# Tuning a nanobody against a DUF2969 domain-containing protein

The target was a DUF2969 domain-containing protein: MAKKDKKIEVNVKDIERRHQPVQQVFIGKRLIGEVLADGNRFKALLTADESEFYVRSQEEGLEVVLQQYHLHQG

The starting nanobody, numbered sequentially along its chain: QVQLVQSGGGLVQAGGSLRLSCAASVRFDDISRFGWYRQAPGKQRELVADISRFGRAYYADSGKGRFTISRDNAKNTVYLQMNRLKPEDTAVYYCHAESLNIDGSEAWGQGTQVTVSS

Computed backbone of the complex, before any changes:
Amino acid sequence: MAKKDKKIEVNVKDIERRHQPVQQVFIGKRLIGEVLADGNRFKALLTADESEFYVRSQEEGLEVVLQQYHLHQG
Amino acid sequence: QVQLVQSGGGLVQAGGSLRLSCAASVRFDDISRFGWYRQAPGKQRELVADISRFGRAYYADSGKGRFTISRDNAKNTVYLQMNRLKPEDTAVYYCHAESLNIDGSEAWGQGTQVTVSS
């Protein structure tokens, strides 16, 4: 993170769905996206419109969720 | 706290149909995903179907092609239509909701018995 932005509280909660791990990503207390297992890879799922992005790791998925969230801030 | 109230269920002959209903105490805007689970005696609770905020549905193999999950946002209600029922579908069925709020918890309905006789 090279640029200084407004302070944003990012919270992550790990749950299980369909016997697979799911990482839920929150800004403040509101869910903004999830990172789900997808075979040997992962999928980032956006809460706002359920767009899907295929990624190689949970860390990459989190980055995508945050990037897409910021892009949709009007 | 989300409250889920189930209705429907009962005794039906094999080949019959039932529709389960689950009404939520809060607007669906605060719920990220609804699901239907079932638990037969001596077995673990298993997912039957779930549905996202935008209506994307997933079906477990056990009911695929026979069961349909749907939602009515105006009534804050999710449904499970079960067709061509088999004795193997006999179980207690539970509705489930996941919250959009980190402080919210998942919620479970009270359960309803479905019994399919041969």
């Amino acid at each position: 993170m090279a640029k200084k932005d407004k302070k944003i509280e990012v919270n992550v909660k790990d749950i299980e769905r369909r016997h697979q791990p799911v990482q839920q990503v929150f800004i403040g207390k509101r869910l903004i996206g999830e990172v789900l297992a997808d075979g040997n890879r992962f999928k980032a799922l956006l809460t706002a419109d359920e767009s899907e992005f295929y990624v190689r790791s949970q860390e990459e998925g989190l980055e995508v969720v945050l990037q897409q969230y910021h892009l949709h801030q009007g | 706290q989300v409250q889920l109230v189930q209705s429907g269920g009962g005794l039906v002959q094999a080949g019959g149909s039932l529709r389960l209903s689950c009404a939520a105490s809060v607007r669906f805007d605060d719920i990220s995903r609804f699901g239907w689970y079932r638990q037969a005696p001596g077995k673990q609770r298993e997912l039957v179907a779930d549905i996202s905020r935008f209506g994307r549905a997933y079906y477990a193999d056990s009911g695929k092609g026979r069961f349909t999950i749907s939602r009515d946002n105006a009534k804050n209600t999710v449904y499970l239509q079960m067709n061509r029922l088999k004795p193997e579908d006999t179980a207690v069925y539970y509705c489930h909701a996941e919250s959009l709020n980190i402080d919210g918890s998942e919620a479970w309905g009270q359960g309803t018995q479905v019994t399919v006789s041969s």

All structures and binding outcomes described here were predicted by computer rather than measured.

## 1. p.Asp50Ser + p.Leu100Ile + p.Asn101Arg + p.Ile102Val

This variant was predicted to bind far worse than its parent, the starting design. In the parent, CDR2 Asp50 formed a salt bridge with target Arg18, while CDR3 Leu100 and Ile102 made backbone hydrogen bonds with target Leu31 and Lys29. The variant had no reliable pose, leaving the cause uncertain.

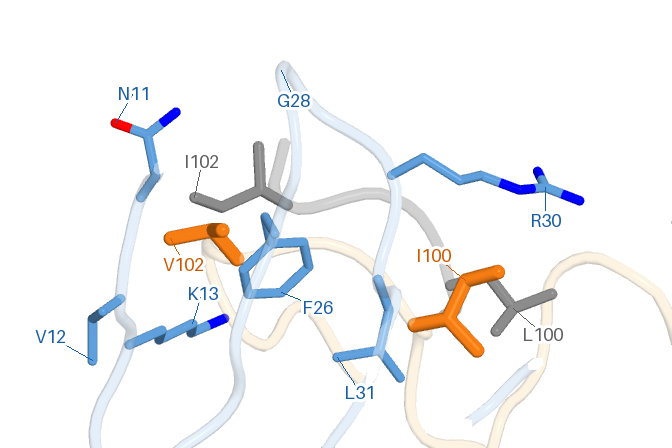
Binder p.Leu100Ile + p.Ile102Val overlaid on the parent's pose near target Phe26 and Leu31, with old side chains gray, new ones orange and target residues blue. Only one of the repeated predictions is pictured each time, with dashes for its possible hydrogen bonds; some don't hold up in repeat predictions, and the text doesn't count them.

## 2. p.Arg56Tyr + p.Glu98Phe + p.Asp103Asn

Computed binding went down sharply. Each mutation removed a paired charge: binder Arg56 had bridged to target Glu50 and Glu52, Glu98 to target Arg17, and Asp103 to target Lys29. Losing these attractions plausibly hurt, although the variant could not be placed confidently.

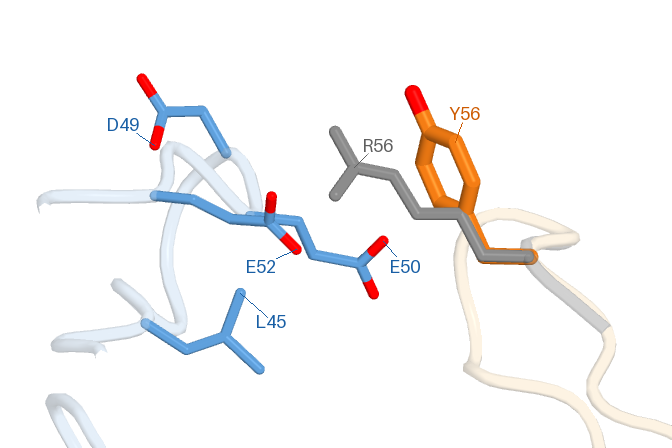
Binder p.Arg56Tyr overlaid on the parent's pose near target Glu50 and Glu52.

## 3. p.Asp30Asn + p.Arg33Lys

Predicted affinity was much lower. In CDR1, Asn30 offered target Arg30 a hydrogen bond in place of a salt bridge. Binder Lys33, like the arginine before it, leaned on target Arg17 near Arg18. The pair apparently surrendered an attraction while retaining repulsion.

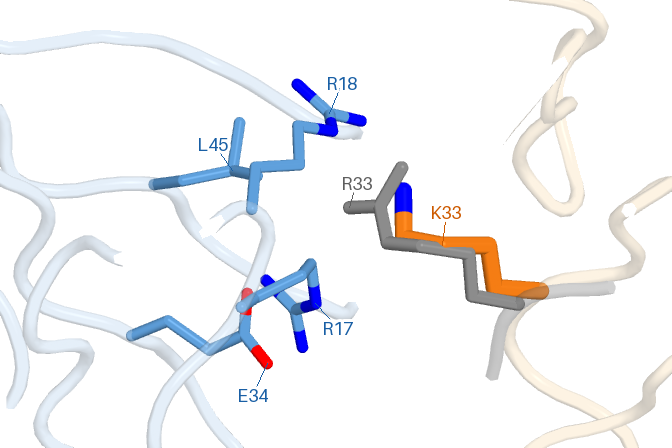
Binder p.Arg33Lys beside target Arg17 and Arg18.

## 4. p.Asp50Glu + p.Leu100Asp + p.Ile102Tyr

The variant badly underperformed in silico. Binder Glu50 kept the bridge to target Arg18, Asp100 added one to target Arg30, and Tyr102 reached target Lys13. Binder Arg53, however, lost its hydrogen bond to the backbone of target Thr47. These contacts did not readily explain so large a drop.

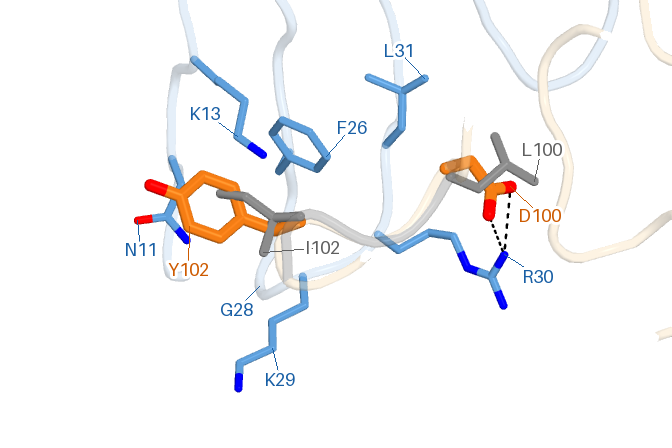
Binder p.Leu100Asp + p.Ile102Tyr near target Lys13, Phe26 and Arg30.

## 5. p.Asp30Glu + p.Arg33Ile

Computed binding went up, and this variant became the parent. The longer Glu30 preserved CDR1's salt bridge with target Arg30. Binder Ile33 only grazed target Arg17, but removed a positive charge from beside that residue and target Arg18. Relief of repulsion was a likely benefit, though the two mutations were not tested separately.

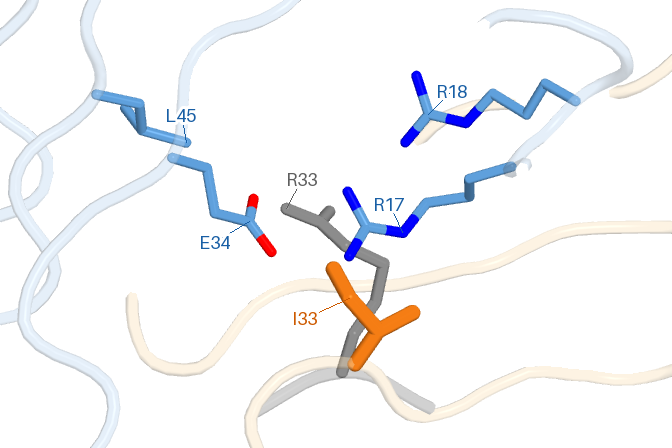
Binder p.Arg33Ile beside target Arg17 and Arg18.

## 6. p.Ser52Tyr + p.Leu100Glu + p.Asn101Leu

Against the new parent, predicted affinity was far lower. Binder Tyr52 exchanged serine's hydrogen bond to target Glu50 for bonds to target Arg17 and Glu34. In CDR3, Glu100 bridged to target Arg30 and Leu101 rested against it, but position 100 stopped packing against target Leu31. The new polar contacts may not have repaid the cost of shedding water.

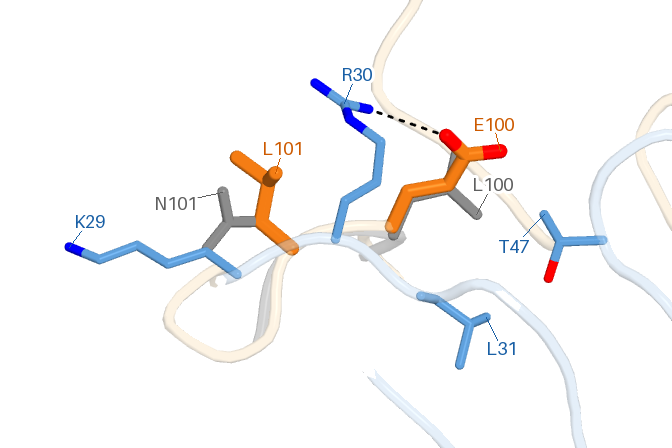
Binder p.Leu100Glu + p.Asn101Leu near target Arg30 and Leu31.

## 7. p.Arg56Gln + p.Tyr58Met + p.Ile102Leu

This combination was predicted to bind much worse. It removed the charge facing target Glu52 and the ring lying against target Arg18, and reshaped the side chain on target Phe26. No dependable pose emerged to show which change mattered.

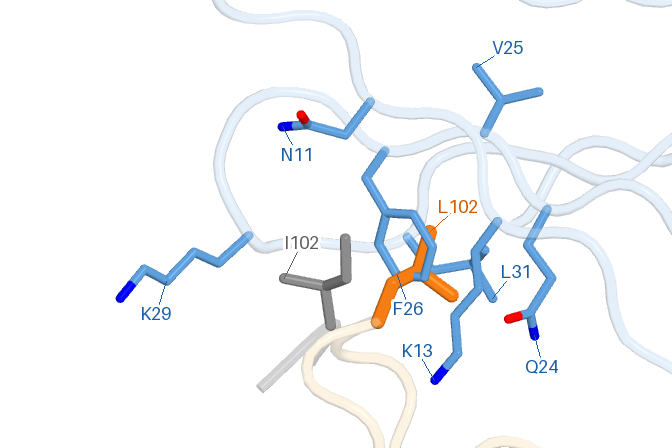
Binder p.Ile102Leu overlaid on the parent's pose near target Asn11, Phe26 and Lys29.

## 8. p.Ser52Ala + p.Tyr58Gln + p.Asn101Arg

Computed binding fell steeply. CDR2 lost the hydroxyl that had bonded to target Glu50 and the ring against target Arg18, while CDR3 gained a positive charge at a position formerly near target Lys29. Any of these could have hurt, but the pose was too uncertain to tell.

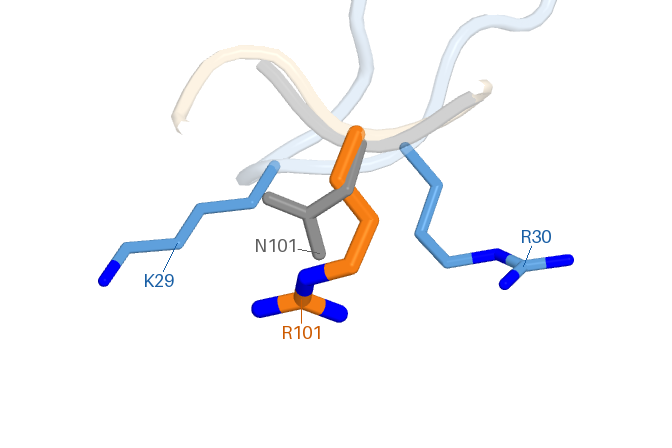
Binder p.Asn101Arg near target Lys29 and Arg30.

## 9. p.Asp29Ser + p.Ile33Tyr + p.Phe54Arg + p.Asn101Asp

The variant underperformed the parent in silico. Binder Tyr33 packed against target Arg17, while Arg54 kept phenylalanine's contacts with target Asp49 and Glu50 but not Ala48. Binder Arg56 lost its packing against target Glu52, and binder positions 29 and 101 stayed peripheral. Looser CDR2 packing may have contributed.

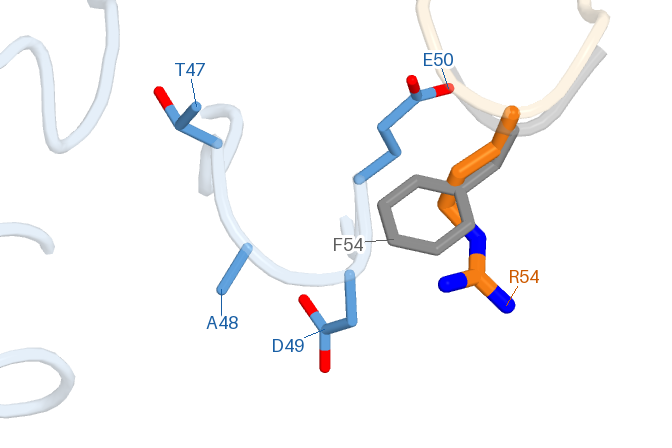
Binder p.Phe54Arg beside target Ala48, Asp49 and Glu50.

## 10. p.Ile33Lys + p.Ala57Thr + p.Ser99Thr

Predicted affinity dropped far below the parent's. Binder Lys33 put a positive charge back beside target Arg17 and Arg18, whereas neither threonine made lasting target contact. Repulsion was the simplest reading, though effects on loop shape remained possible.

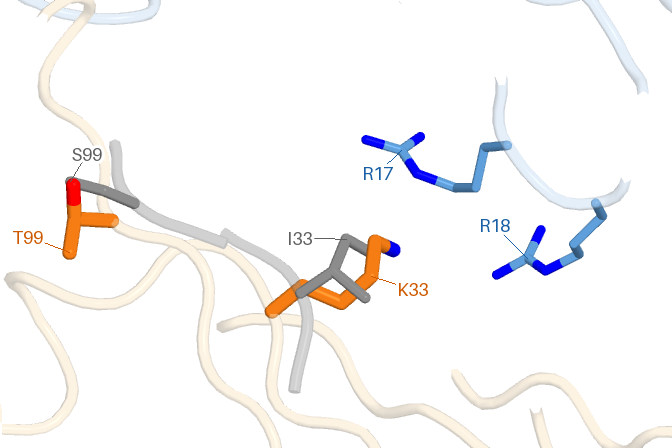
Binder p.Ile33Lys + p.Ser99Thr with target Arg17 and Arg18.

## 11. p.Asp50Tyr + p.Ser52Gly + p.Glu98Tyr + p.Ile102Arg

Much worse binding was predicted, with no trustworthy pose. The binder lost the acidic partners of target Arg17 and Arg18 and its serine hydroxyl facing target Glu50. Arginine also replaced the isoleucine beside target Lys29. Together, these mutations probably left the binder too positive for this basic surface.

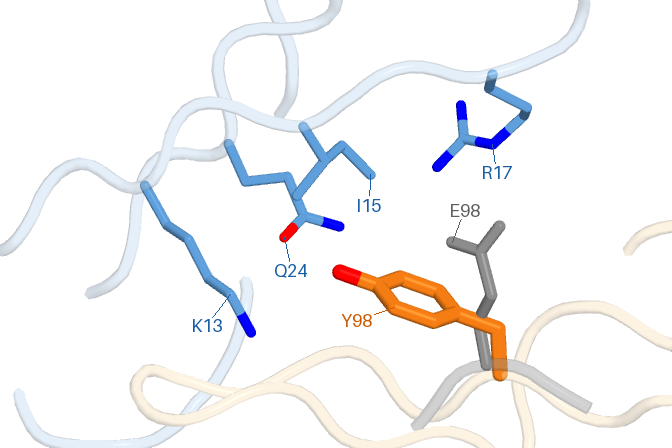
Binder p.Glu98Tyr overlaid on the parent's pose near target Ile15 and Arg17.

## 12. p.Ser32Leu + p.Phe54Lys + p.Gly104Val + p.Ser105Pro

This variant outperformed the parent in silico and replaced it. CDR1 Leu32 made a hydrophobic contact with target Leu31, which serine had scarcely reached. CDR2 Lys54 lost contact with target Ala48 but lay against the acidic Asp49 and Glu50 next to it, a suitable setting for its charge. Binder Val104 and Pro105 had no persistent target contacts but may have stiffened CDR3. The gain could not be assigned to any one mutation.

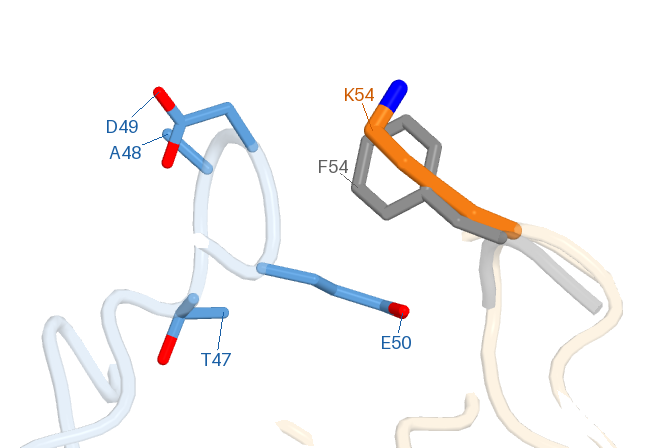
Binder p.Phe54Lys beside target Asp49 and Glu50.

## 13. p.Ile33Asp + p.Asp50Gln + p.Leu100Asp

Computed binding went far down, and the pose shifted. Binder Asp33 lost the packing that isoleucine now made against target Arg17, and Gln50 reduced the bridge with target Arg18 to a hydrogen bond. Binder Asp100 bridged to target Arg30 but gave up packing against target Leu31. Acids seemed poor substitutes for hydrophobic contacts, even near arginines.

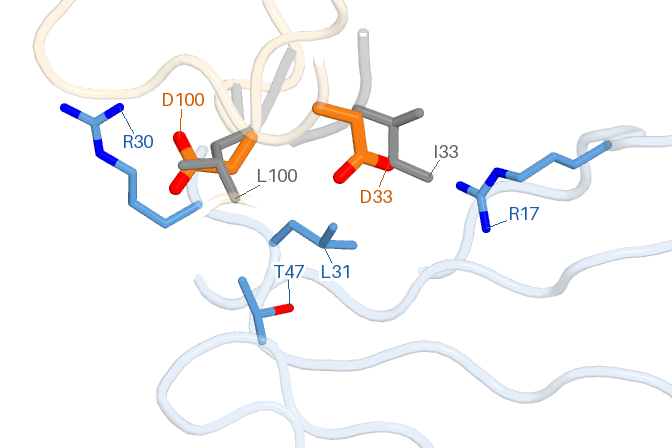
Binder p.Ile33Asp + p.Leu100Asp near target Arg17, Arg30 and Leu31.

## 14. p.Glu30Tyr + p.Ile33Glu + p.Tyr58Gln

The variant was predicted to bind far worse. Target Arg18 gained a salt bridge from binder Glu33 and a hydrogen bond from binder Tyr37, but lost the Tyr58 ring. The bridge to target Arg30 also vanished. The new contacts apparently could not replace the old.

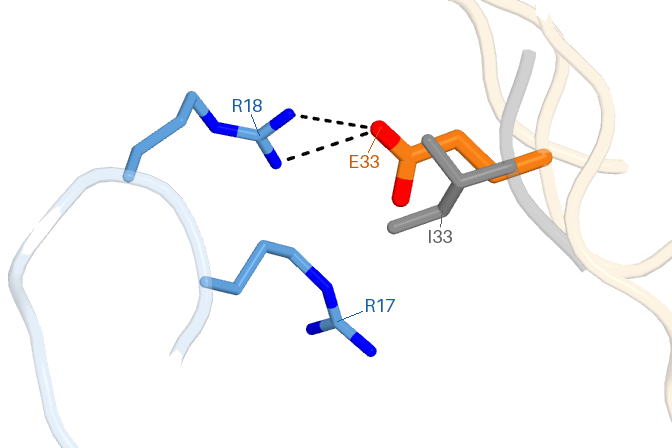
Binder p.Ile33Glu beside target Arg17 and Arg18.

## 15. p.Asp50Gln + p.Leu100His

These mutations gave much lower predicted affinity. Binder His100 preserved leucine's contacts and added a hydrogen bond to target Arg30, while neutral Gln50 could only hydrogen-bond to target Arg18. The missing salt bridge, a more polar side chain against target Leu31, or both could have been responsible.

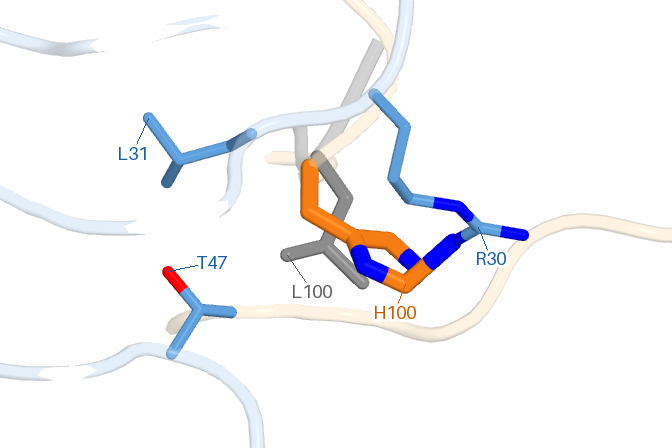
Binder p.Leu100His near target Arg30, Leu31 and Thr47.

## 16. p.Phe34Ile + p.Ala57Thr + p.Ser99Leu

Predicted affinity was higher, and all three mutations were carried forward. None of these positions held a stable target contact before or after. Nearby, however, binder Arg56 gained a salt bridge with target Glu50, and binder Leu100 gained packing against target Thr47. This suggested an indirect effect on how the loops sat.

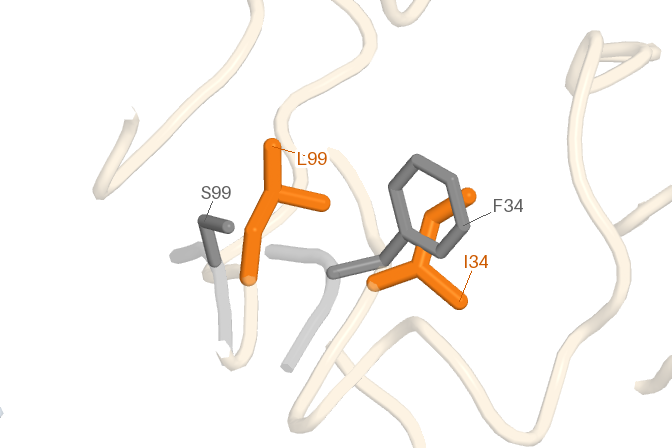
Binder p.Phe34Ile + p.Ser99Leu, with no target residue near enough to draw.

## 17. p.Leu32Ser + p.Ile33Arg + p.Ile34Val + p.Leu99Gly

In silico, the variant underperformed by a wide margin. Binder Ser32 only brushed target Leu31, and Arg33 again crowded target Arg17 and Arg18 with like charge. The smaller Val34 and Gly99 may have supported the binder's loops less well, as its Leu100 traded contact with target Thr47 for target Arg30.

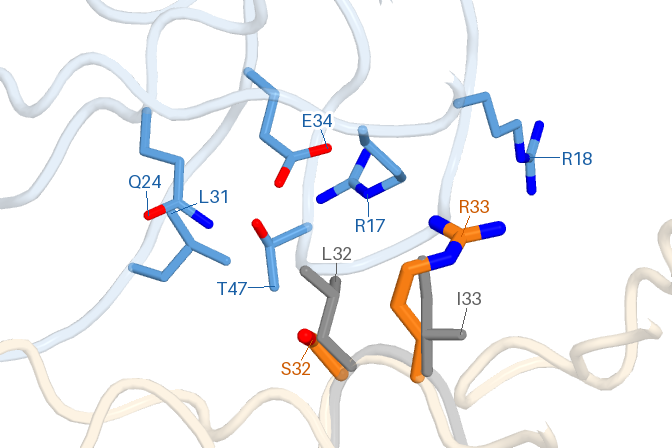
Binder p.Leu32Ser + p.Ile33Arg near target Arg17, Arg18 and Leu31.

## 18. p.Arg56Thr + p.Tyr58His + p.Leu100Phe + p.Ile102Phe

Computed binding went down. Both CDR3 phenylalanines kept the backbone bonds and widened the packing, and binder His58 still lay against target Arg18. The short, neutral Thr56, however, lost CDR2's salt bridges to target Glu50 and Glu52, which may have outweighed the added contact.

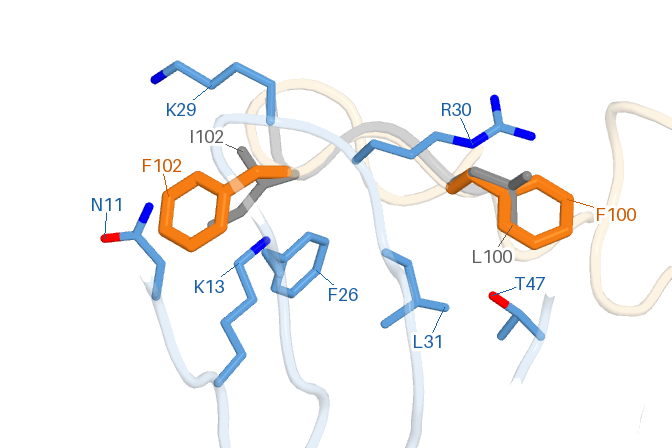
Binder p.Leu100Phe + p.Ile102Phe near target Lys13, Phe26 and Leu31.

## 19. p.Leu32Ile + p.Lys54Gly + p.Asn101Arg

This variant was predicted to bind worse than the parent. Binder Ile32 still met target Leu31, but Gly54 lost the packing against target Asp49 and Glu50, keeping only its backbone bond. Binder Arg101 pressed a like charge against target Lys29. Both lost packing and repulsion plausibly contributed.

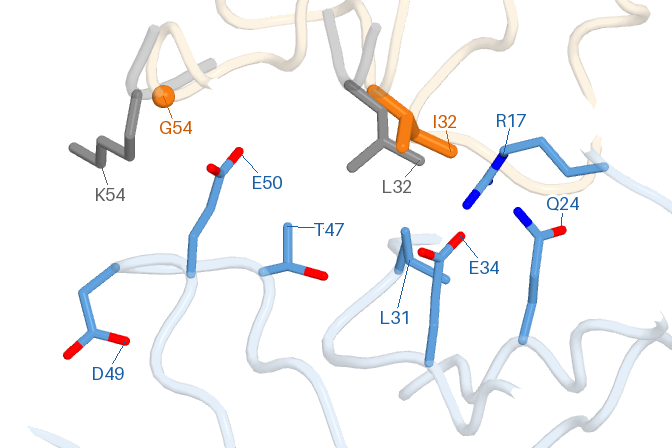
Binder p.Leu32Ile + p.Lys54Gly near target Leu31, Asp49 and Glu50.

## What the predictions favored

The best design was variant 16, which also inherited the mutations of variants 5 and 12 and was predicted to bind far better than the start: QVQLVQSGGGLVQAGGSLRLSCAASVRFDEILIIGWYRQAPGKQRELVADISRKGRTYYADSGKGRFTISRDNAKNTVYLQMNRLKPEDTAVYYCHAELLNIDVPEAWGQGTQVTVSS

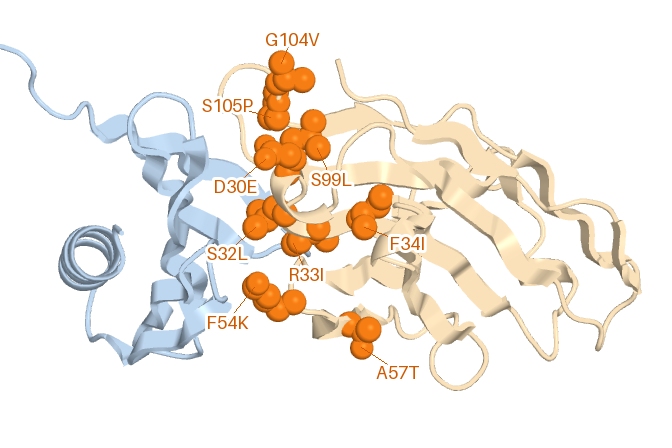
The final complex, with the target pale blue, the binder pale orange and side chains that differ from the start as orange spheres.

Because mutations always came in groups, preferences at single positions were inferences. The predictions favored acids at binder positions 30, 50, 98 and 103, paired respectively with target Arg30, Arg18, Arg17 and Lys29. Opposite the target's acidic Asp49, Glu50 and Glu52, they favored the binder's basic Lys54 and Arg56 and the small hydroxyl of Ser52.

Packing complemented those charges. Aliphatic binder residues suited target Leu31 (Leu32 and Leu100), target Arg17 (Ile33) and target Phe26 (Ile102), while the binder's aromatic Tyr58 lay against target Arg18. The backbone at binder positions 100 and 102 anchored CDR3 to target Leu31 and Lys29.

The predictions argued against a charge of either sign at binder position 33, an acid at 100, arginine at 101, and removing established salt bridges. They favored keeping matched charges and hydrophobic packing together over trading either for additional contacts.